The target is a glyoxalase-related protein domain-containing protein from Rubellimicrobium.

Target sequence: MIRLTDVGTTMTSHETARSREVLKTEARIWREQCQARGEPVTHGAALEAVARRHGFRDWNAACGLLPERDPAPLASGERVAGTYLGHPFEGVLVAATPLGAGQSRVTVLFDAPVNVTAGSPYAHLRQRVTATLDEDGTSPARTGNGEPHMRLRRA

Starting minibinder sequence: MFEEFLREALRFKSPEVPHIFAYMENLIGMVELGEAEKDIEKEYEQGLKVIAHVKDEDERERLFKLLEEFYEDILEAYKRANQ

Here is the predicted structure of the unmutated complex.
Amino acid sequence: MIRLTDVGTTMTSHETARSREVLKTEARIWREQCQARGEPVTHGAALEAVARRHGFRDWNAACGLLPERDPAPLASGERVAGTYLGHPFEGVLVAATPLGAGQSRVTVLFDAPVNVTAGSPYAHLRQRVTATLDEDGTSPARTGNGEPHMRLRRA
Amino acid sequence: MFEEFLREALRFKSPEVPHIFAYMENLIGMVELGEAEKDIEKEYEQGLKVIAHVKDEDERERLFKLLEEFYEDILEAYKRANQ
């Protein structure tokens, strides 16, 4: 999560840093601000300063732990797979609507109807479903067994 | 409304309850995507059919009431957005 409490100040550890691209952008902006104040810094010094600001020992450590770019968000039309009410599925993402606080509401169209009551006296087929997911693709809502209502990943 | 249902749902023990919650979530998604009112109504009717399988009579009656109240609120929001 990158939601910082202080705009324009460094308050994060490396757990909140998302990617090398984000840190490089921060370093460039910081360097521009320093140059505007008459306090020029080198590109390398800016990278080291930003890495330490985010809790890394140095820039090489940040590079070893961070991806180059933020992971791409899920997009409509993308192939997805997971479980729904404890039952496996494969399908396509119809829509994803951000809800804030790292959550999204997603609608998935399964490739084939899934019987979500397998093992009960009646069949209940679902093919198009909506669920709320956190950042790791898991519903906060749980069944009586403690299973999330949906787990979702790229397929 | 939906948060109220979540608090009430924790008091139910019937195995159908997670499916009923799933129908409510589906209704929210269908309204957000502007799906046809006839399809939204069909989804609601399927939720009622799931509630009809609940064996505990007191829980079944409470679940019908909760889903009907939820649907009325959702449908009101849908009609306002699509006037």

Nothing was measured in the lab: every structure and outcome here was computed.

## Variant 1: positions 16 and 22

Glu16Lys + Ala22Leu lost to the running best, the starting design, by a wide margin in predicted binding. Both sites lay in the binder's second helix, where Glu16 had no lasting target contact and Ala22 only grazed target Tyr84 and Leu85. The variant could not be placed reliably on the target. Leucine may have been too bulky, but the charge reversal at 16 could also have contributed.

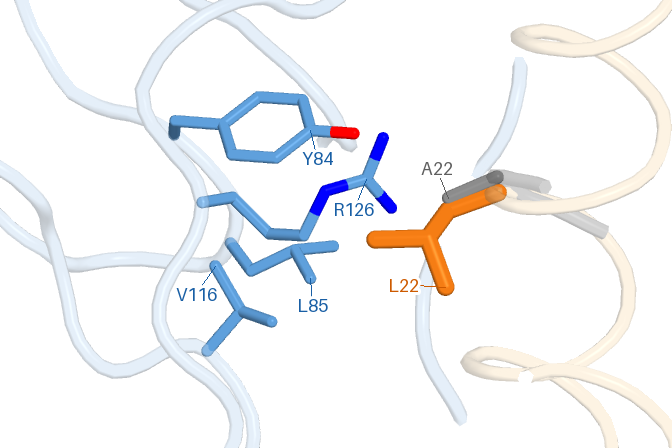
Ala22Leu near target Tyr84, Leu85, Val116 and Arg126, with the old side chain gray, the new one orange and target residues blue. The close-ups each come from a single predicted structure, whose polar contacts are dashed; the text follows the consensus of the predictions, so the two can differ.

## Variant 2: positions 22, 26 and 32

With Ala22Ser + Asn26Asp + Glu32Thr, the modelled complex seemed much more tightly bound, and this became the running best. Serine's small hydroxyl added hydrogen bonds to target Tyr84 and Arg126. Asp26 gave up asparagine's contact with target Val129, kept its hydrogen bond to the Thr130 backbone and gained a salt bridge with Arg126. Thr32, by contrast, lost glutamate's salt bridge with target Arg105. The new polar contacts around Arg126 plausibly outweighed that loss, though no single mutation could be credited.

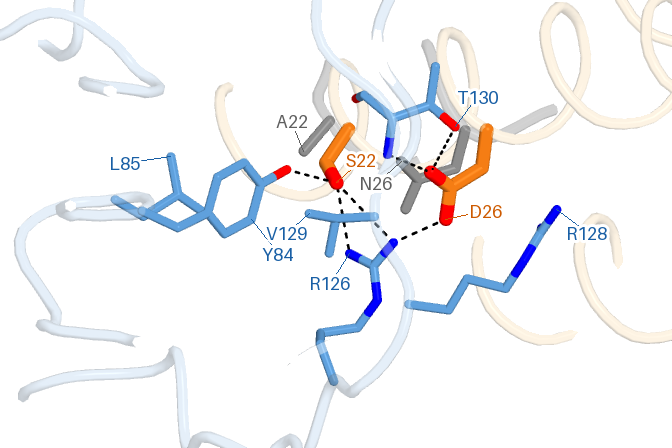
Asn26Asp and Ala22Ser with target Tyr84, Arg126, Val129 and Thr130.

## Variant 3: positions 23 and 35

The Tyr23Leu + Glu35Asn variant looked, in prediction, like a far worse binder than the running best. Tyr23, in the second helix, had rested against target His124 and Arg126 and hydrogen-bonded to His124. Glu35, in the following loop, had formed a salt bridge with target Arg128. No dependable complex emerged, perhaps because leucine lacks a ring and a polar tip, and asparagine lacks a charge.

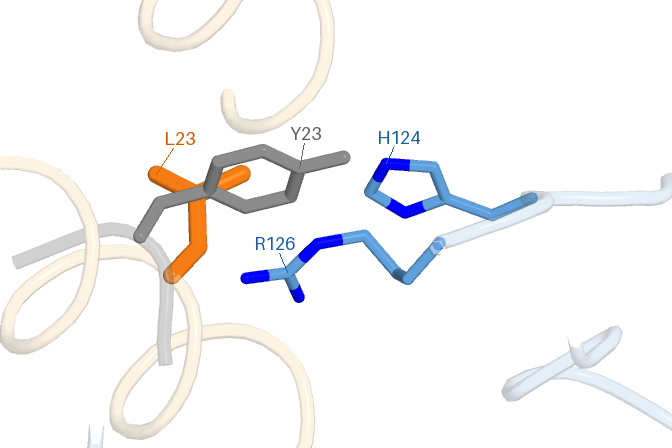
Tyr23Leu beside target His124 and Arg126.

## Variant 4: position 23

Following Tyr23His, the complex showed impaired predicted binding. Histidine kept the hydrogen bond to target His124 and still lay against His124 and Arg126, so the contacts did not explain the loss. Tyrosine's larger ring may simply have covered this surface better.

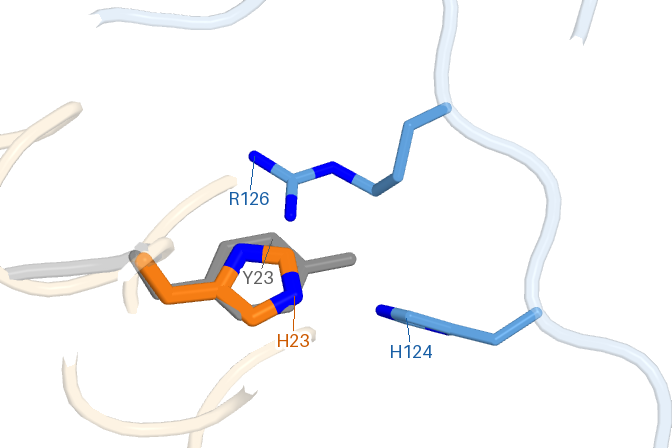
Tyr23His beside target His124 and Arg126.

## Variant 5: positions 25 and 28

For Glu25Gln + Ile28Ser, the computed result was a large loss of binding relative to the running best. Glu25 had lain along a target strand at Thr130 and Ala131, hydrogen-bonding to both the backbone and side chain of Thr132. Ile28 had leaned on target Arg105. The variant's placement was uncertain. Glutamine is a weaker hydrogen-bond acceptor than glutamate, and serine offers little nonpolar surface, so either could have mattered.

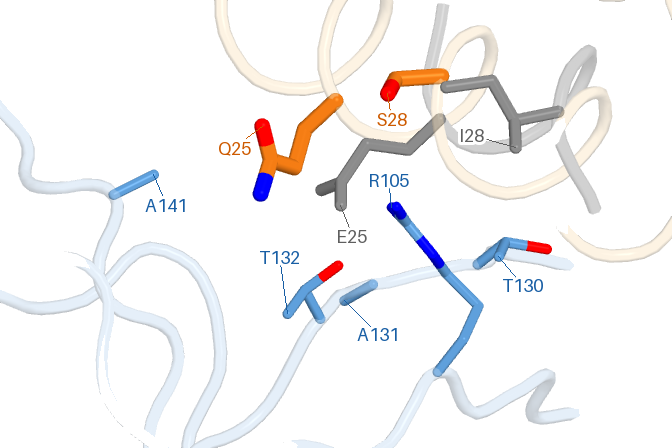
Glu25Gln and Ile28Ser with target Arg105, Thr130, Ala131 and Thr132.

## Variant 6: positions 21, 23 and 53

With Phe21Asn + Tyr23Asn + His53Leu installed, the design was predicted to be a much inferior binder. Phe21 had sat against target Ala141 and His149, while His53, in the third helix, only brushed target Tyr122. No trustworthy binding arrangement was found. Replacing the rings at 21 and 23 with small amides probably removed useful packing surface, though the effect at 53 could not be separated out.

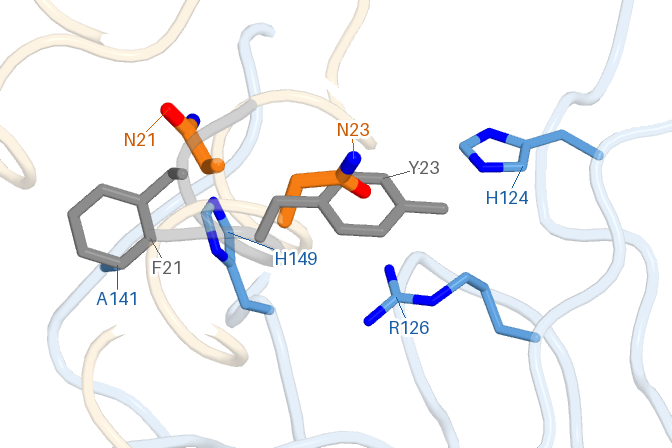
Tyr23Asn and Phe21Asn, laid onto the earlier design's pose, with target His124, Arg126, Ala141 and His149.

## Variant 7: positions 18, 33 and 35

Set against the running best, Pro18Glu + Leu33Met + Glu35Leu fell far behind in predicted binding. Pro18, early in the second helix, had nestled against target Thr143 and His149, and Leu33, at the far end, against target Ala95. The variant had no well-defined position on the target. It exchanged a compact, rigid residue for a flexible acid at 18 and removed the charge facing target Arg128, both plausible costs.

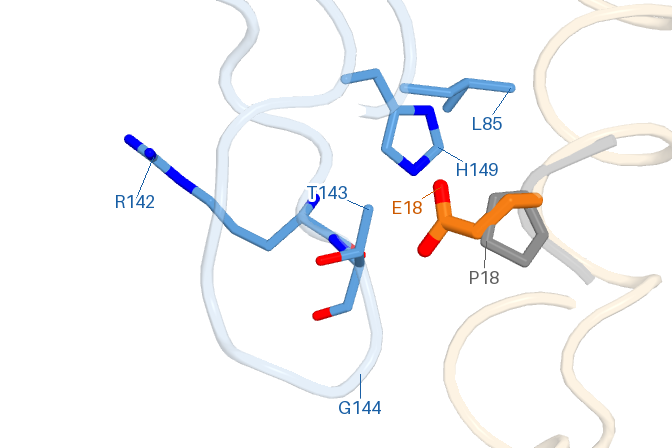
Pro18Glu, laid onto the earlier design's pose, near target Leu85, Thr143 and His149.

## Variant 8: positions 16 and 28

With Glu16Gln + Ile28Tyr, the modelled complex seemed far more loosely bound, and its geometry was unreliable. Since Glu16 had no persistent target contact, suspicion fell on position 28, where tyrosine may not have fitted isoleucine's place against target Arg105. An indirect effect of losing the charge at 16 remained possible.

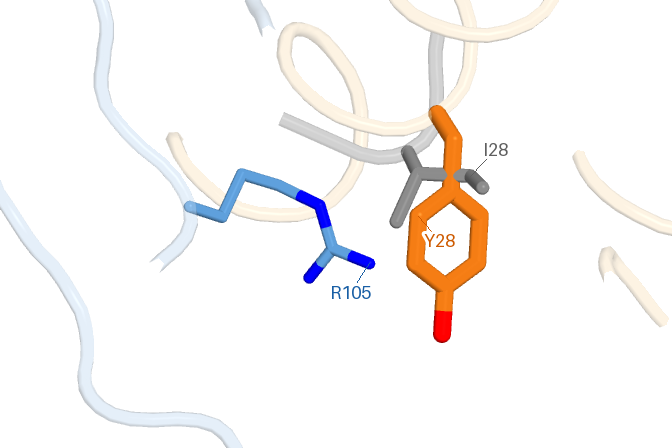
Ile28Tyr beside target Arg105.

## Variant 9: positions 21 and 35

The Phe21His + Glu35Asp variant looked like a better binder in prediction and became the running best. His21 stayed against target His149 but lost phenylalanine's contact with Ala141. The shorter Asp35 preserved the salt bridge with target Arg128, and elsewhere binder Glu3 gained one with target Arg105. Both mutations conserved a key feature, a ring or a negative charge, but the contacts did not reveal which one helped.

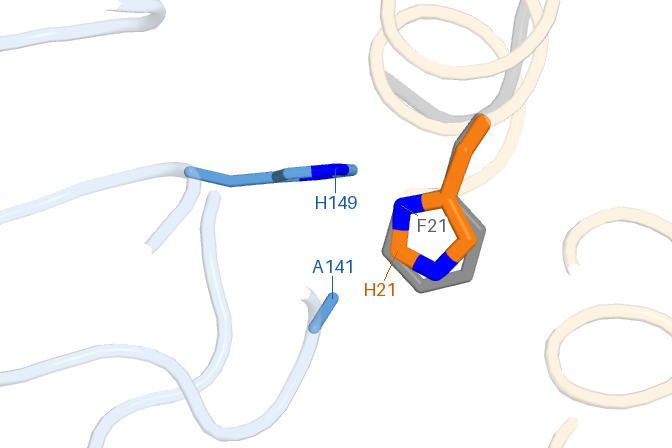
Phe21His near target Ala141 and His149.

## Variant 10: positions 23, 25 and 26

Following Tyr23Leu + Glu25Gln + Asp26Asn, predicted binding was severely impaired, and no credible complex was obtained. The mutations removed the ring lying against target His124 and Arg126, and neutralized the acids facing target Thr132 and Arg126. Asn26 had been compatible with a modelled complex in the starting design, so it was unlikely to be the whole explanation.

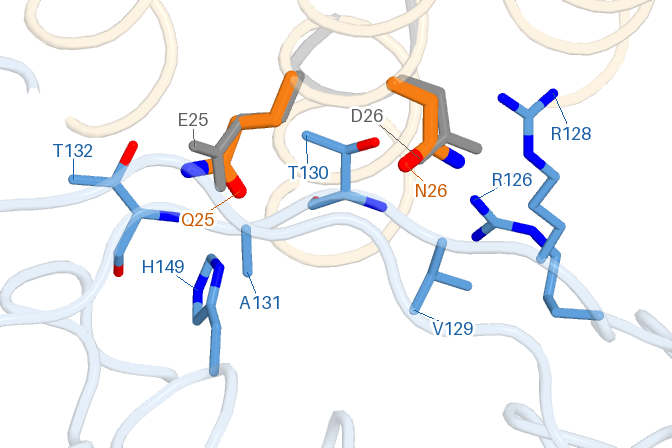
Glu25Gln and Asp26Asn, laid onto the earlier design's pose, with target Arg126, Thr130, Ala131 and Thr132.

## Variant 11: positions 25, 26 and 28

Glu25Arg + Asp26Arg + Ile28Trp gave a large computed loss of binding relative to the running best. Its binding mode was unresolved, but the chemistry suggested several problems. Arginine cannot accept hydrogen bonds as the acids could along the target's Thr130 to Thr132 strand, and Arg26 would face the like-charged target Arg126. Tryptophan also added considerable bulk beside target Arg105.

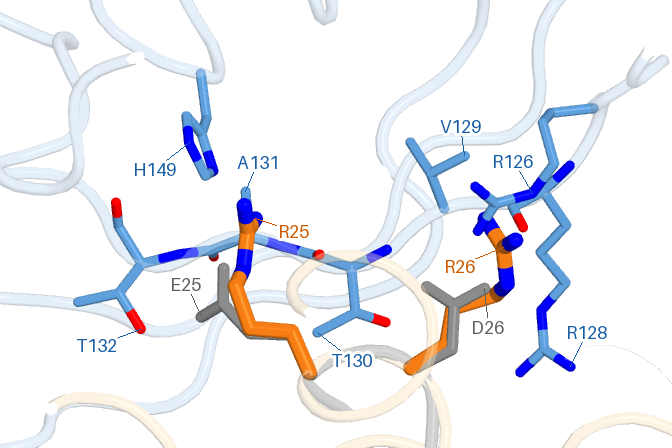
Glu25Arg and Asp26Arg, laid onto the earlier design's pose, with target Arg126, Thr130, Ala131 and Thr132.

## Variant 12: positions 26, 33 and 35

With Asp26Arg + Leu33Ile + Asp35Glu installed, the design was expected to be a far poorer binder, and it could not be docked convincingly. Isoleucine altered the shape of the side chain touching target Ala95 and Thr107, while glutamate at 35 had already paired with target Arg128 in earlier designs. The likeliest cause was therefore Arg26, which would turn attraction to target Arg126 into repulsion, although it was never tested alone.

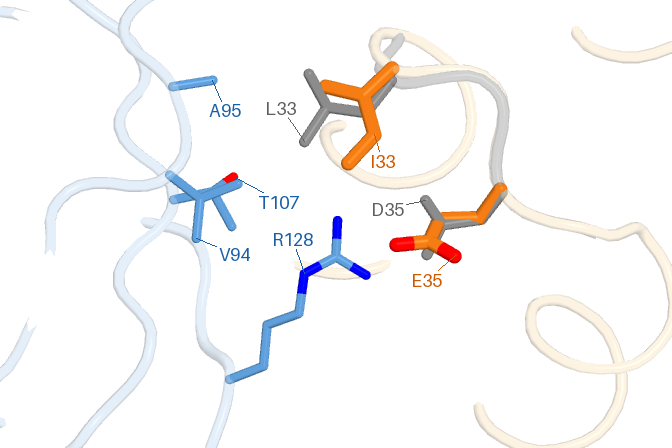
Leu33Ile and Asp35Glu, laid onto the earlier design's pose, with target Ala95, Thr107 and Arg128.

## Variant 13: positions 18 and 35

Between Pro18Ala + Asp35Phe and the running best, a large predicted advantage went to the running best. The variant's position on the target remained in doubt. Alanine offered less surface than proline to target Thr143 and His149, and phenylalanine could not form a salt bridge with target Arg128. As in variant 7, both sites changed together, so their costs could not be disentangled.

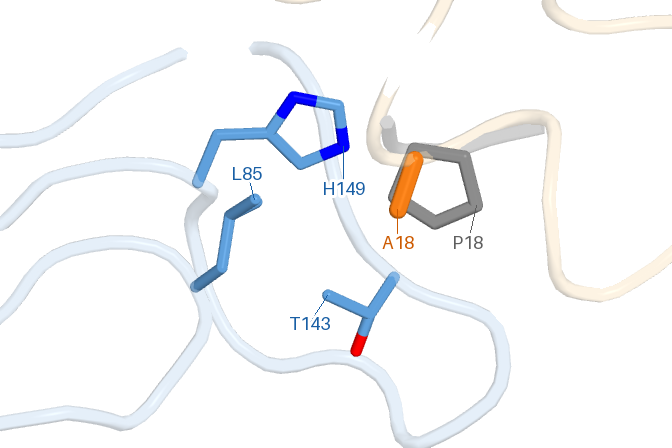
Pro18Ala, laid onto the earlier design's pose, near target Leu85, Thr143 and His149.

## Variant 14: position 32

With Thr32Glu, the modelled complex seemed more tightly bound, and the mutation was carried into the running best. Threonine had only skimmed target Thr97, whereas the longer glutamate reached target Arg105, lying against it and restoring the original salt bridge. This single mutation suggested that variant 2 had improved despite Glu32Thr: a favorable combination can hide an unfavorable member.

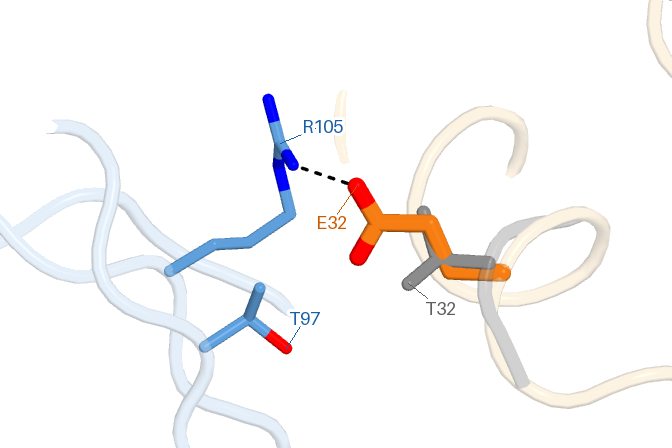
Thr32Glu near target Thr97 and Arg105.

## Variant 15: positions 19 and 32

The His19Met + Glu32Ser variant looked like a worse binder than the running best in prediction. His19, in the second helix, had touched target Leu85 and Val116; methionine kept Val116 and traded Leu85 for Thr117 and His124. Ser32 made no lasting target contact. Binder Leu10 also lost its contact with target Ala141, and binder His21 lost a hydrogen bond to target His149. Given variant 14, the missing salt bridge with target Arg105 probably explained at least part of the decline.

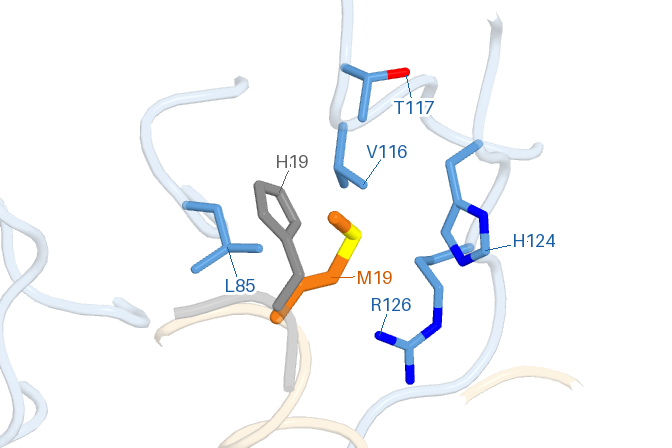
His19Met among target Leu85, Val116, Thr117 and His124.

## Variant 16: position 32

Following Glu32Arg, the complex showed weaker predicted binding. Arginine touched target Thr97 but placed a positive charge close to target Arg105, where glutamate had formed a salt bridge. Binder Glu25 picked up a salt bridge with Arg105, apparently without making up the difference. Length alone thus seemed insufficient at 32; negative charge appeared to matter.

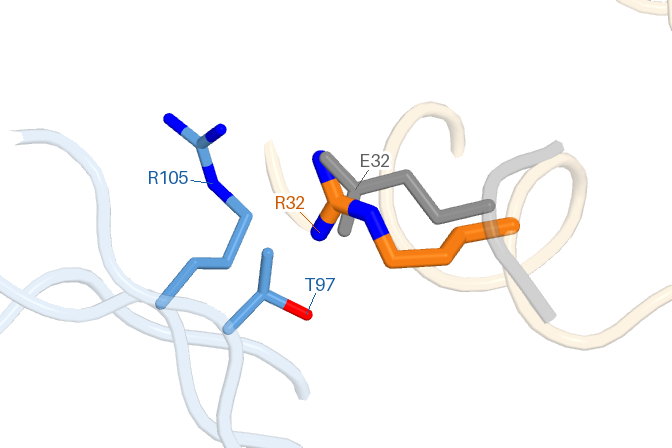
Glu32Arg near target Thr97 and Arg105.

## Variant 17: positions 22 and 28

For Ser22Leu + Ile28Lys, the computed result was a large loss of binding relative to the running best. Leucine touched target Tyr84, Leu85, Ala131 and His149, but gave up serine's hydrogen bonds to Tyr84 and Arg126. Lys28 still lay against target Arg105, now bringing a like charge close to it. The broader packing seemed not to compensate for lost hydrogen bonds and added repulsion, though their shares were unknown.

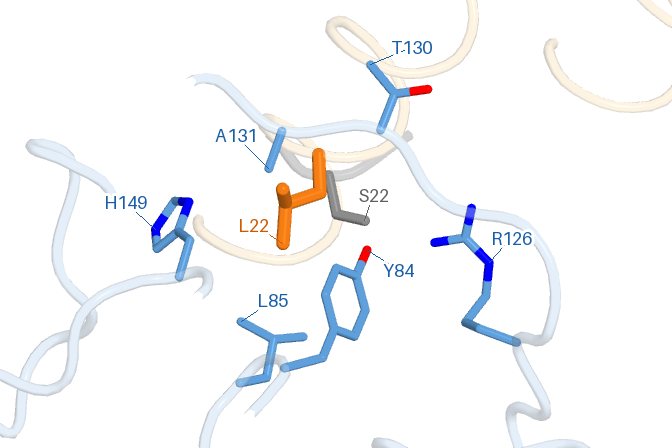
Ser22Leu among target Tyr84, Leu85, Arg126, Ala131 and His149.

## What the predictions favor

The best design overall was variant 14, which carried Phe21His + Ala22Ser + Asn26Asp + Glu35Asp, with Glu32 restored. It was predicted to bind far better than the starting design, and its interface was modelled with confidence.

Final sequence: MFEEFLREALRFKSPEVPHIHSYMEDLIGMVELGDAEKDIEKEYEQGLKVIAHVKDEDERERLFKLLEEFYEDILEAYKRANQ

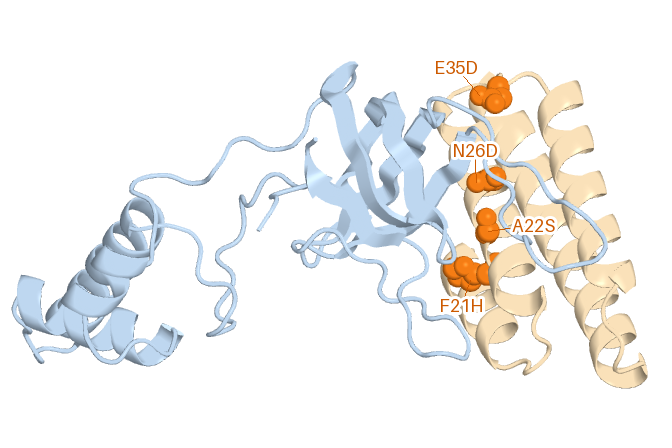
The whole final complex, with the target pale blue, the binder pale orange and side chains that differ from the start as orange spheres.

The binder's second helix and following loop carried most of the interface. There the predictions favored acids facing the target's arginines: Asp26 for Arg126, Glu32 for Arg105 and Asp35 for Arg128. They also favored Glu25, hydrogen-bonded to target Thr132, and a small hydroxyl at 22 for target Tyr84 and Arg126.

Around these, the preferred side chains were rings and compact nonpolar groups: Tyr23 against target Arg126, His21 against His149, Pro18 against Thr143 and His149, Ile28 against Arg105 and Leu33 against Thr107. Binder His19 lay against target Leu85 and Val116, while binder Leu10, Val50 and His53 added contacts from the other helices.

The predictions argued against positive charge at 26, 28 or 32, loss of the acid at 25 or 35, leucine at 22, large aromatics at 28 and smaller replacements for Tyr23. Only the preferences at 23 and 32 were isolated by single mutations; the rest were inferred from combinations and are less certain.